# Mutating an antibody Fv against the phosphocarrier protein NPr

Target, bacterial phosphocarrier protein NPr: MSESVTRHFEIVNEKGLHARASAKFVEVVEAFDASAEVSRDGMSTGGDSIMGLLMLAAGKGSSIEVETSGPDAVALADALEKLVADRFGEDM

Starting Fv, with heavy and light chains each numbered sequentially: VH: DVQLQESGPSLVKPSQTLSLTCSVTGDNSTGDRYSWIRKFPGNRLEYMGYVRDDGRQSYNPSLKSRISITRDTSKNQYYLDLNSVTTEDTATYYCANGYKGYWGQGTLVTVSA VL: DIVLTQSPATLSVTPGNSVSLSCRASQSTFLLVHWYQQKSHESPRLLIKYASTRLSGIPSRFRGRGRGTRFRLSINSVETEDFGMYFCQQLIFPPMTFGGGTKLEIK

Here is the predicted structure of the unmutated complex.
Amino acid sequence: MSESVTRHFEIVNEKGLHARASAKFVEVVEAFDASAEVSRDGMSTGGDSIMGLLMLAAGKGSSIEVETSGPDAVALADALEKLVADRFGEDM
Amino acid sequence: DVQLQESGPSLVKPSQTLSLTCSVTGDNSTGDRYSWIRKFPGNRLEYMGYVRDDGRQSYNPSLKSRISITRDTSKNQYYLDLNSVTTEDTATYYCANGYKGYWGQGTLVTVSA
Amino acid sequence: DIVLTQSPATLSVTPGNSVSLSCRASQSTFLLVHWYQQKSHESPRLLIKYASTRLSGIPSRFRGRGRGTRFRLSINSVETEDFGMYFCQQLIFPPMTFGGGTKLEIK
Repeated sequence: MSESVTRHFEIVNEKGLHARASAKFVEVVEAFDASAEVSRDGMSTGGDSIMGLLMLAAGKGSSIEVETSGPDAVALADALEKLVADRFGEDM
Repeated sequence: DVQLQESGPSLVKPSQTLSLTCSVTGDNSTGDRYSWIRKFPGNRLEYMGYVRDDGRQSYNPSLKSRISITRDTSKNQYYLDLNSVTTEDTATYYCANGYKGYWGQGTLVTVSA
Repeated sequence: DIVLTQSPATLSVTPGNSVSLSCRASQSTFLLVHWYQQKSHESPRLLIKYASTRLSGIPSRFRGRGRGTRFRLSINSVETEDFGMYFCQQLIFPPMTFGGGTKLEIK
């Protein structure tokens, strides 16, 4: 039985969910025994797709909805929240 | 409970291909990643690579020209082929489910002329 | 490749005392480090995943912490069953490299 968690993250880094940020997002997702589905403005993509994340065009100040599922769904959601809040490791 | 068991030859001659099978029994989650790891004399662990149930693979660059990891999901088996072995490939070989932390018992493979 | 440096290489302790094992990464691993225990003639056993999450059945005397490049595994009140090798593994960037290990032995 899979567990599912839905959370909303505000994008706070200057460049938003651009190529480097999307790559880090995917790296984090792939490290967990879980999966993520990411949505914005009616569009959705897998959290393991850099191209999909880029197409969401999530800039600073926008919100993304992330649904995690699987054995480590909660741990992945917590990690992604920290990653986004930490501006994907960017200075700004 | 998930159980993993390695099988294959314990002695391989230099320049030959080392072939091992990992048999997995018990419940499995979809999307699992199955890895091969080896432990050299002196207790150094080397991550060799993985294959996922969806077919995605990743190999250690130091082995990239010689390694192949494949799967047969209908048999729940995962395979390691390491070509052109030398005595430096002597190690205990483990298969593992990397997400859940289940490892096989390991199989010692000696490469000797 | 991300290099994980574990220290000390050997740690001698009297049962009942507490210890802390170090794992340092050559570049950030975020929080994606696992800790394994391996006793003689046994397979590695996963103790801690994602830096601090203890697996079910692992005694509470084992605690992991860390983020980025510095990680620690603490064992409060070491028991005789705890002696053996301890490895850290990073999970952010293939190959998912291991540290060189710390041998925990009886003093």

All structures and binding outcomes here were computed, and none was checked by experiment.

## 1. Heavy Y99N

Heavy Y99N was predicted to weaken binding. In CDR-H3, heavy Tyr99 had hydrogen-bonded to the backbone of target Glu30 and rested against target Phe32 and Asp33. The mutant could not be placed reliably, but the smaller asparagine probably gave up packing that this arrangement needed. The starting design remained the running best.

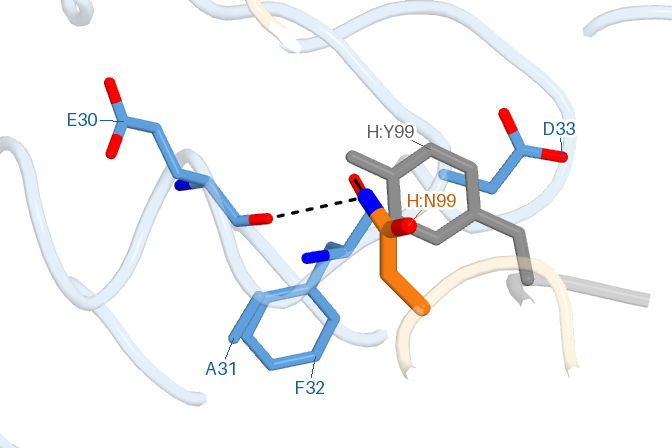
Heavy Y99N beside target Glu30, Ala31, Phe32 and Asp33, with the old side chain gray, the new one orange and the target's residues blue. Each close-up shows one of several predicted models, with close polar atoms joined by dashes; the text counts only contacts that most of the models share.

## 2. Light L31W

With light L31W, computed binding went down. Light Leu31, in CDR-L1, had only grazed target Phe32 and Lys82. No dependable binding geometry emerged, so it was only a guess that tryptophan was too bulky for this edge. Leucine stayed.

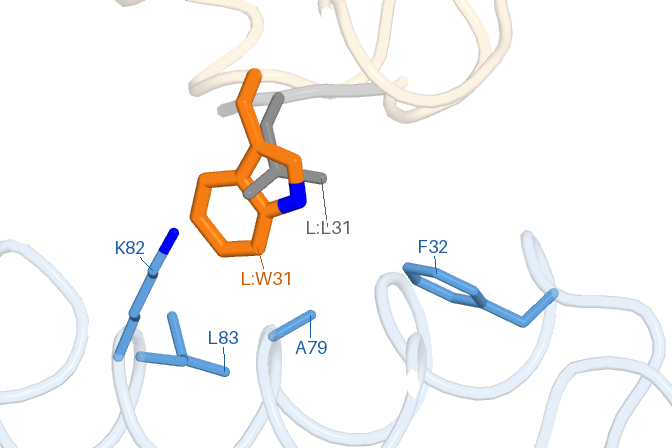
Light L31W, overlaid on the earlier design's pose, near target Phe32, Ala79, Lys82 and Leu83.

## 3. Light I92L

Light I92L was predicted to boost binding, and this mutant became the running best. Both isoleucine and leucine at this CDR-L3 position lay against Glu27 on a target helix, so the contacts did not explain the gain. Moving the branch point away from the backbone may have improved the fit.

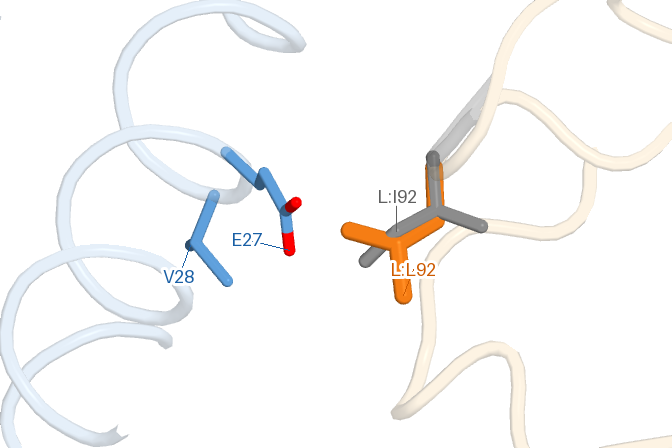
Light I92L next to target Glu27 and Val28.

## 4. Heavy Y99N

Heavy Y99N, now alongside light Leu92, made the modelled interaction much weaker. Heavy Tyr99 had been covering target Ala31, Phe32 and Asp33 while bonding to the target Glu30 backbone. The mutant's placement was again uncertain, suggesting that this arrangement still relied on the ring. The mutation was dropped.

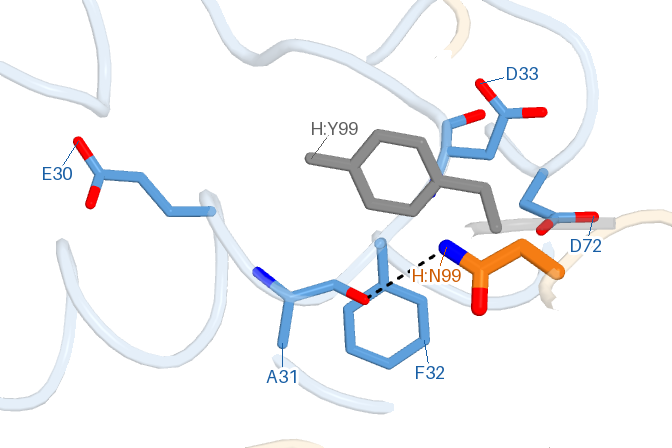
Heavy Y99N with target Glu30, Ala31, Phe32, Asp33 and Asp72.

## 5. Light F30R + light Y50W

Computed binding fell sharply with light F30R + light Y50W. Light Phe30 (CDR-L1) had sat on a largely nonpolar helical patch formed by target Val28, Ala79, Lys82 and Leu83. Light Tyr50 (CDR-L2) had touched target Phe32, Asp72 and Ala75 and hydrogen-bonded to that aspartate.

Arginine would bring charge to the greasy patch, and tryptophan would replace the tyrosine hydroxyl with a larger ring system. With no trustworthy structure and two mutations at once, the blame could not be assigned. Neither was kept.

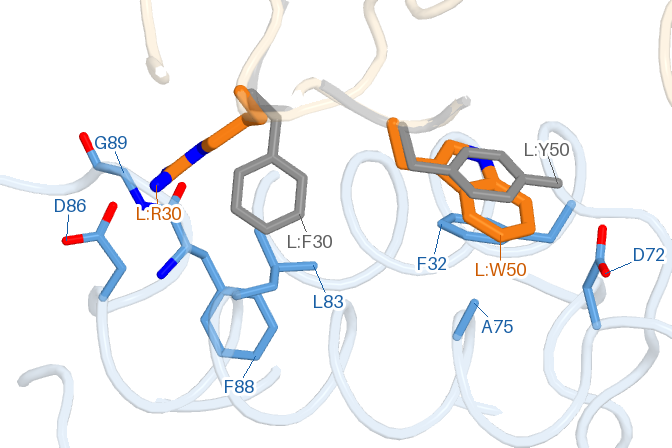
Light F30R + light Y50W, overlaid on the earlier design's pose, with target Phe32, Asp72, Ala75, Leu83 and Asp86.

## 6. Heavy R56Y + light F30E

Heavy R56Y + light F30E was predicted to diminish binding greatly. Heavy Arg56, in CDR-H2, had formed a salt bridge with target Glu30, which neutral tyrosine could not reproduce. Glutamate at light 30 would have put a charge where phenylalanine had covered target Val28 and Leu83. Either could have hurt, and the modelled complex was too uncertain to say more. Both were discarded.

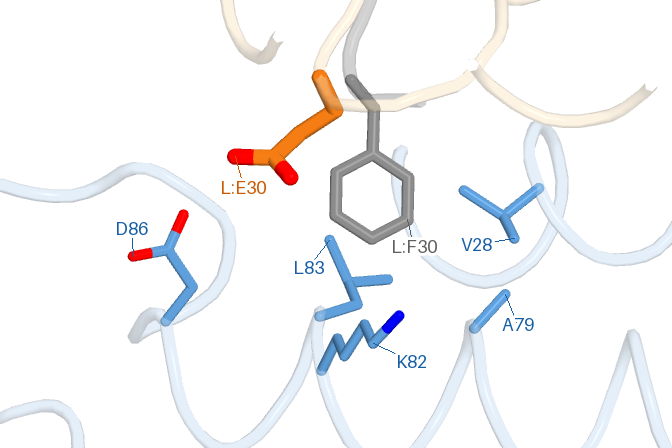
Light F30E, overlaid on the earlier design's pose, with target Val28, Ala79, Lys82, Leu83 and Asp86.

## 7. Heavy R56N + light L92V

The modelled interaction got weaker with heavy R56N + light L92V. Asparagine lacked the charge for heavy Arg56's salt bridge to target Glu30, and valine had less reach than light Leu92 toward target Glu27. Both were plausible causes, though the mutant gave no clear docking position. The running best was unchanged.

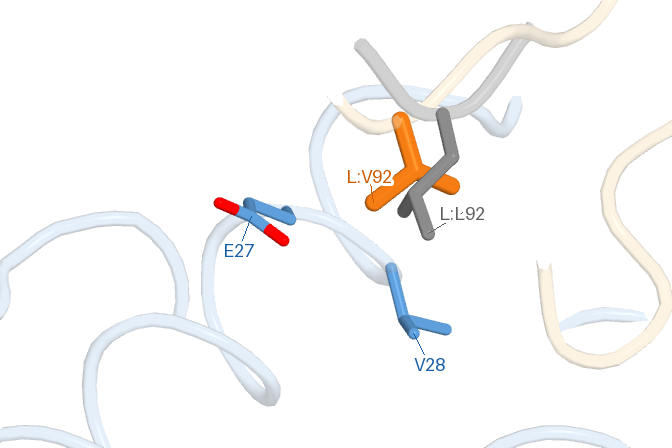
Light L92V near target Glu27 and Val28.

## 8. Light L92F

Light L92F left predicted binding about the same. The ring leaned on target Lys24 and Val28 instead of Glu27, which light Pro94 picked up. Heavy Arg52 gained a salt bridge to target Glu30, while light Tyr50 gained a hydrogen bond to the target Ala31 backbone and lost touch with target Ala75. These changes apparently balanced out, and leucine was retained.

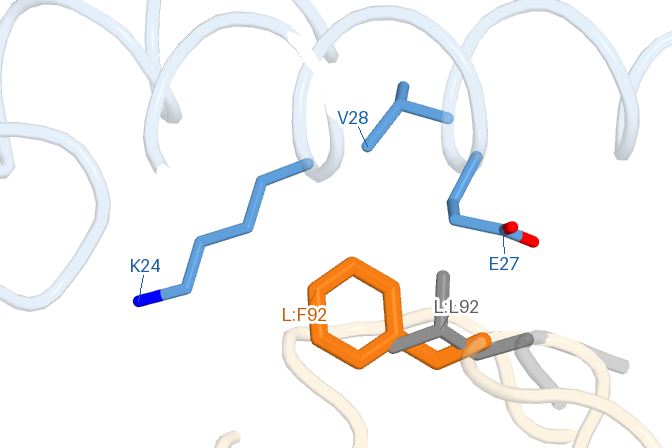
Light L92F beside target Lys24, Glu27 and Val28.

## 9. Heavy Y99R + heavy K100N

Heavy Y99R + heavy K100N was predicted to weaken binding. Heavy Arg99 hydrogen-bonded to the backbone of target Glu30 and Phe32 and still met target Asp33, but lost the tyrosine's packing on target Ala31 and Phe32. Next door in CDR-H3, heavy Lys100's salt bridge to target Asp33 disappeared, and asparagine found no lasting partner. The extra backbone bonding seemingly did not cover these losses, so neither mutation went forward.

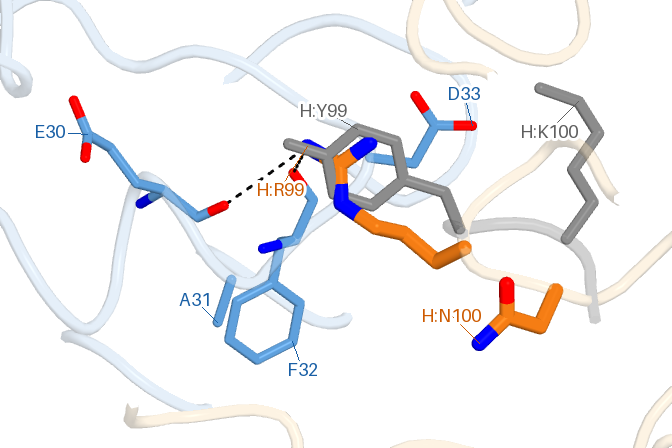
Heavy Y99R + heavy K100N with target Glu30, Ala31, Phe32 and Asp33.

## 10. Light F30L

Computed binding went down with light F30L, so phenylalanine stayed. Leucine preserved the nonpolar character facing target Val28, Ala79, Lys82 and Leu83, yet the mutant could not be positioned with confidence. This single mutation suggested that the patch needed the breadth of an aromatic ring as well as hydrophobicity.

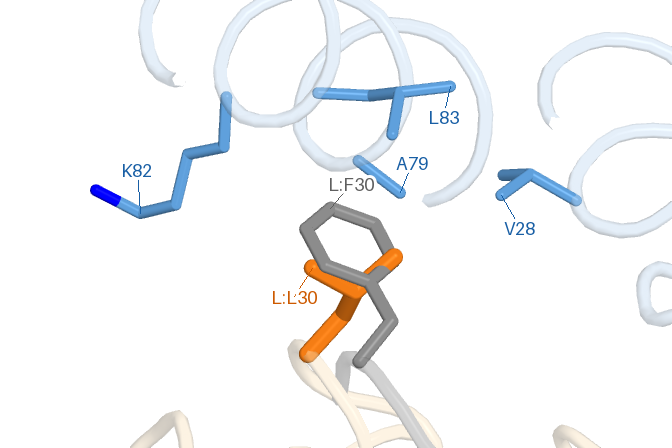
Light F30L against target Val28, Ala79, Lys82 and Leu83.

## 11. Light Y50R

Light Y50R was predicted to strengthen binding and gave a new running best. Where tyrosine had hydrogen-bonded to target Asp72, arginine made a salt bridge. It no longer reached target Ala75, but kept contact with target Phe32 and both packed against target Ala31 and bonded to its backbone. A long chain with a positive tip seemed well suited to nonpolar surface beside an acid.

The Fv also shifted on the target. Heavy Arg33 gained salt bridges to target Glu27 and Glu30, while heavy Arg56 lost its bridge to the latter. Heavy Tyr99 lost its bond to the target Glu30 backbone and its contact with target Ala31.

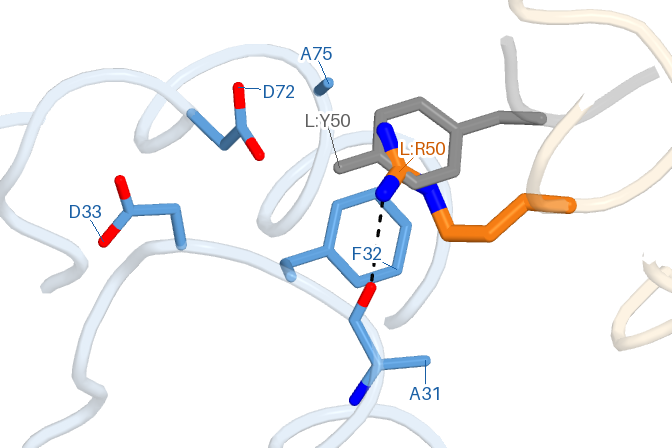
Light Y50R with target Ala31, Phe32, Asp33, Asp72 and Ala75.

## 12. Heavy Y99N

With heavy Y99N added to the light Arg50 design, the modelled interaction got stronger, and the mutation was carried forward. After the shift, heavy Tyr99 had merely rested on target Phe32 and Asp33. Asparagine traded that for a hydrogen bond to the target Glu30 backbone and contact with target Ala31, which light Leu32 now met as well.

The likely difference from mutants 1 and 4 was context. There, asparagine had replaced a tyrosine that was already making the backbone bond, whereas here it restored a missing one.

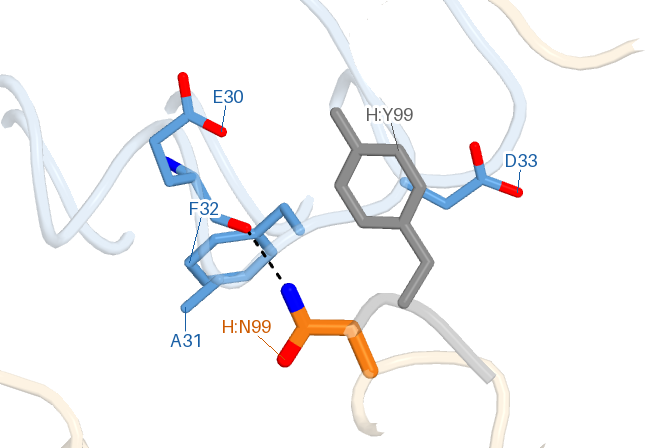
Heavy Y99N near target Glu30, Ala31, Phe32 and Asp33.

## 13. Light L91F

Light L91F was predicted to diminish binding severely and was set aside. Light Leu91, in CDR-L3, had only brushed target Glu27, so lost contacts hardly explained the drop. The mutant had no reliable placement, though the larger ring may have crowded the interface or disturbed neighbouring loops.

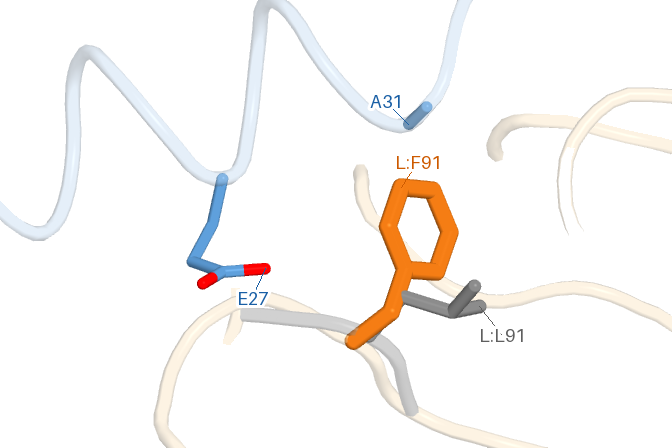
Light L91F, overlaid on the earlier design's pose, near target Glu27 and Ala31.

## 14. Light L31N

Computed binding dropped steeply with light L31N, and leucine was kept. Light Leu31 had made just a glancing contact with target Ala79, and the mutant's geometry was unresolved. Since bulky tryptophan and polar asparagine had both lowered predicted binding, leucine perhaps helped shape CDR-L1 and position light Phe30.

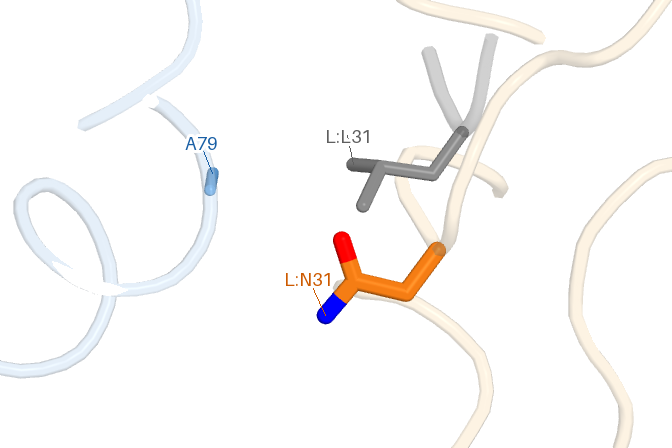
Light L31N near target Ala79.

## 15. Heavy D32K + light M96R

Heavy D32K + light M96R was predicted to boost binding and became the running best. Heavy Asp32, in CDR-H1, had no stable target contact by then, whereas lysine lay along target Glu30 and hydrogen-bonded to the target Ala34 backbone. In CDR-L3, light Met96 had skimmed target Glu27, and arginine only lightly touched target Glu27, Glu30 and Ala31. Light Leu32 lost its contact with target Glu27.

Both mutations made the Fv more positive opposite an acidic surface, which probably helped, but neither was tested alone.

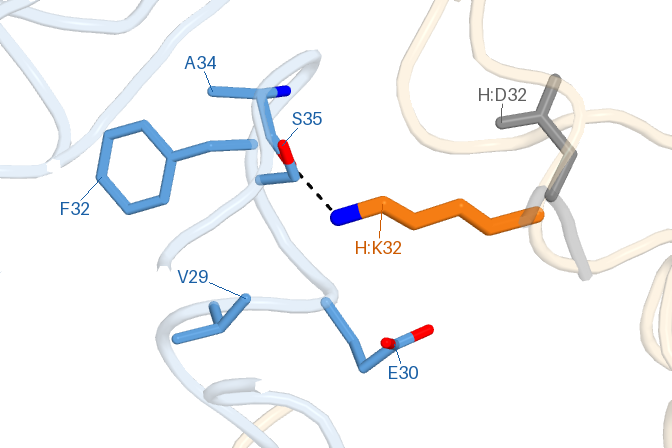
Heavy D32K with target Val29, Glu30, Phe32, Ala34 and Ser35.

## What the predictions favored against NPr

The best design overall carried heavy D32K + heavy Y99N + light Y50R + light I92L + light M96R. Its interface was modelled with confidence, and its predicted binding was far stronger than the starting design's.

Final sequence: VH: DVQLQESGPSLVKPSQTLSLTCSVTGDNSTGKRYSWIRKFPGNRLEYMGYVRDDGRQSYNPSLKSRISITRDTSKNQYYLDLNSVTTEDTATYYCANGNKGYWGQGTLVTVSA VL: DIVLTQSPATLSVTPGNSVSLSCRASQSTFLLVHWYQQKSHESPRLLIKRASTRLSGIPSRFRGRGRGTRFRLSINSVETEDFGMYFCQQLLFPPRTFGGGTKLEIK

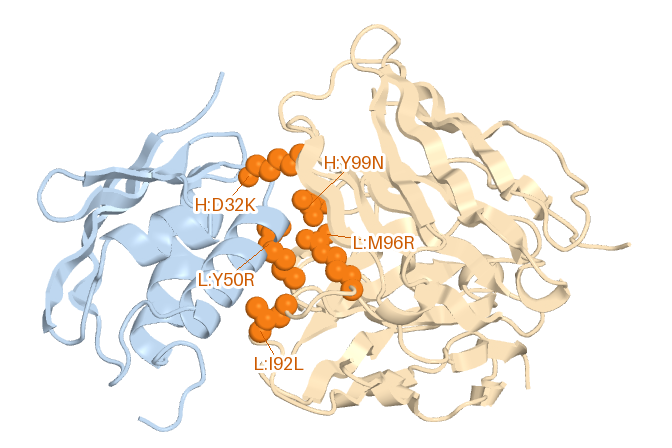
The whole final complex, with the target pale blue, the binder pale orange and side chains that differ from the start shown as orange spheres.

The predictions favored positive side chains facing the target's acids. In the best design, heavy Arg33 paired with target Glu27 and Glu30, heavy Arg52 with target Glu30 and Asp48, and heavy Arg56 with target Asp48. Light Arg50 and the framework residue light Lys49 both paired with target Asp72. The target backbone at Glu30, Ala31 and Ala34 suited hydrogen-bonding side chains, supplied by heavy Asn99, light Arg50 and heavy Lys32 respectively.

The nonpolar patch around target Val28, Ala79 and Leu83 favored phenylalanine at light 30. Light 92, which ended up against target Lys24, did about equally well with leucine or phenylalanine, and less well with isoleucine.

The predictions argued against smaller or charged residues at light 30 and against removing positive charge opposite the acids, although the charge evidence came from double mutants. They also disfavored the replacements tried for light Leu31 and Leu91, despite how little these touched the target. At heavy 99 the choice depended on the arrangement: tyrosine was favored alongside light Tyr50, and asparagine only once light Arg50 had shifted the interface.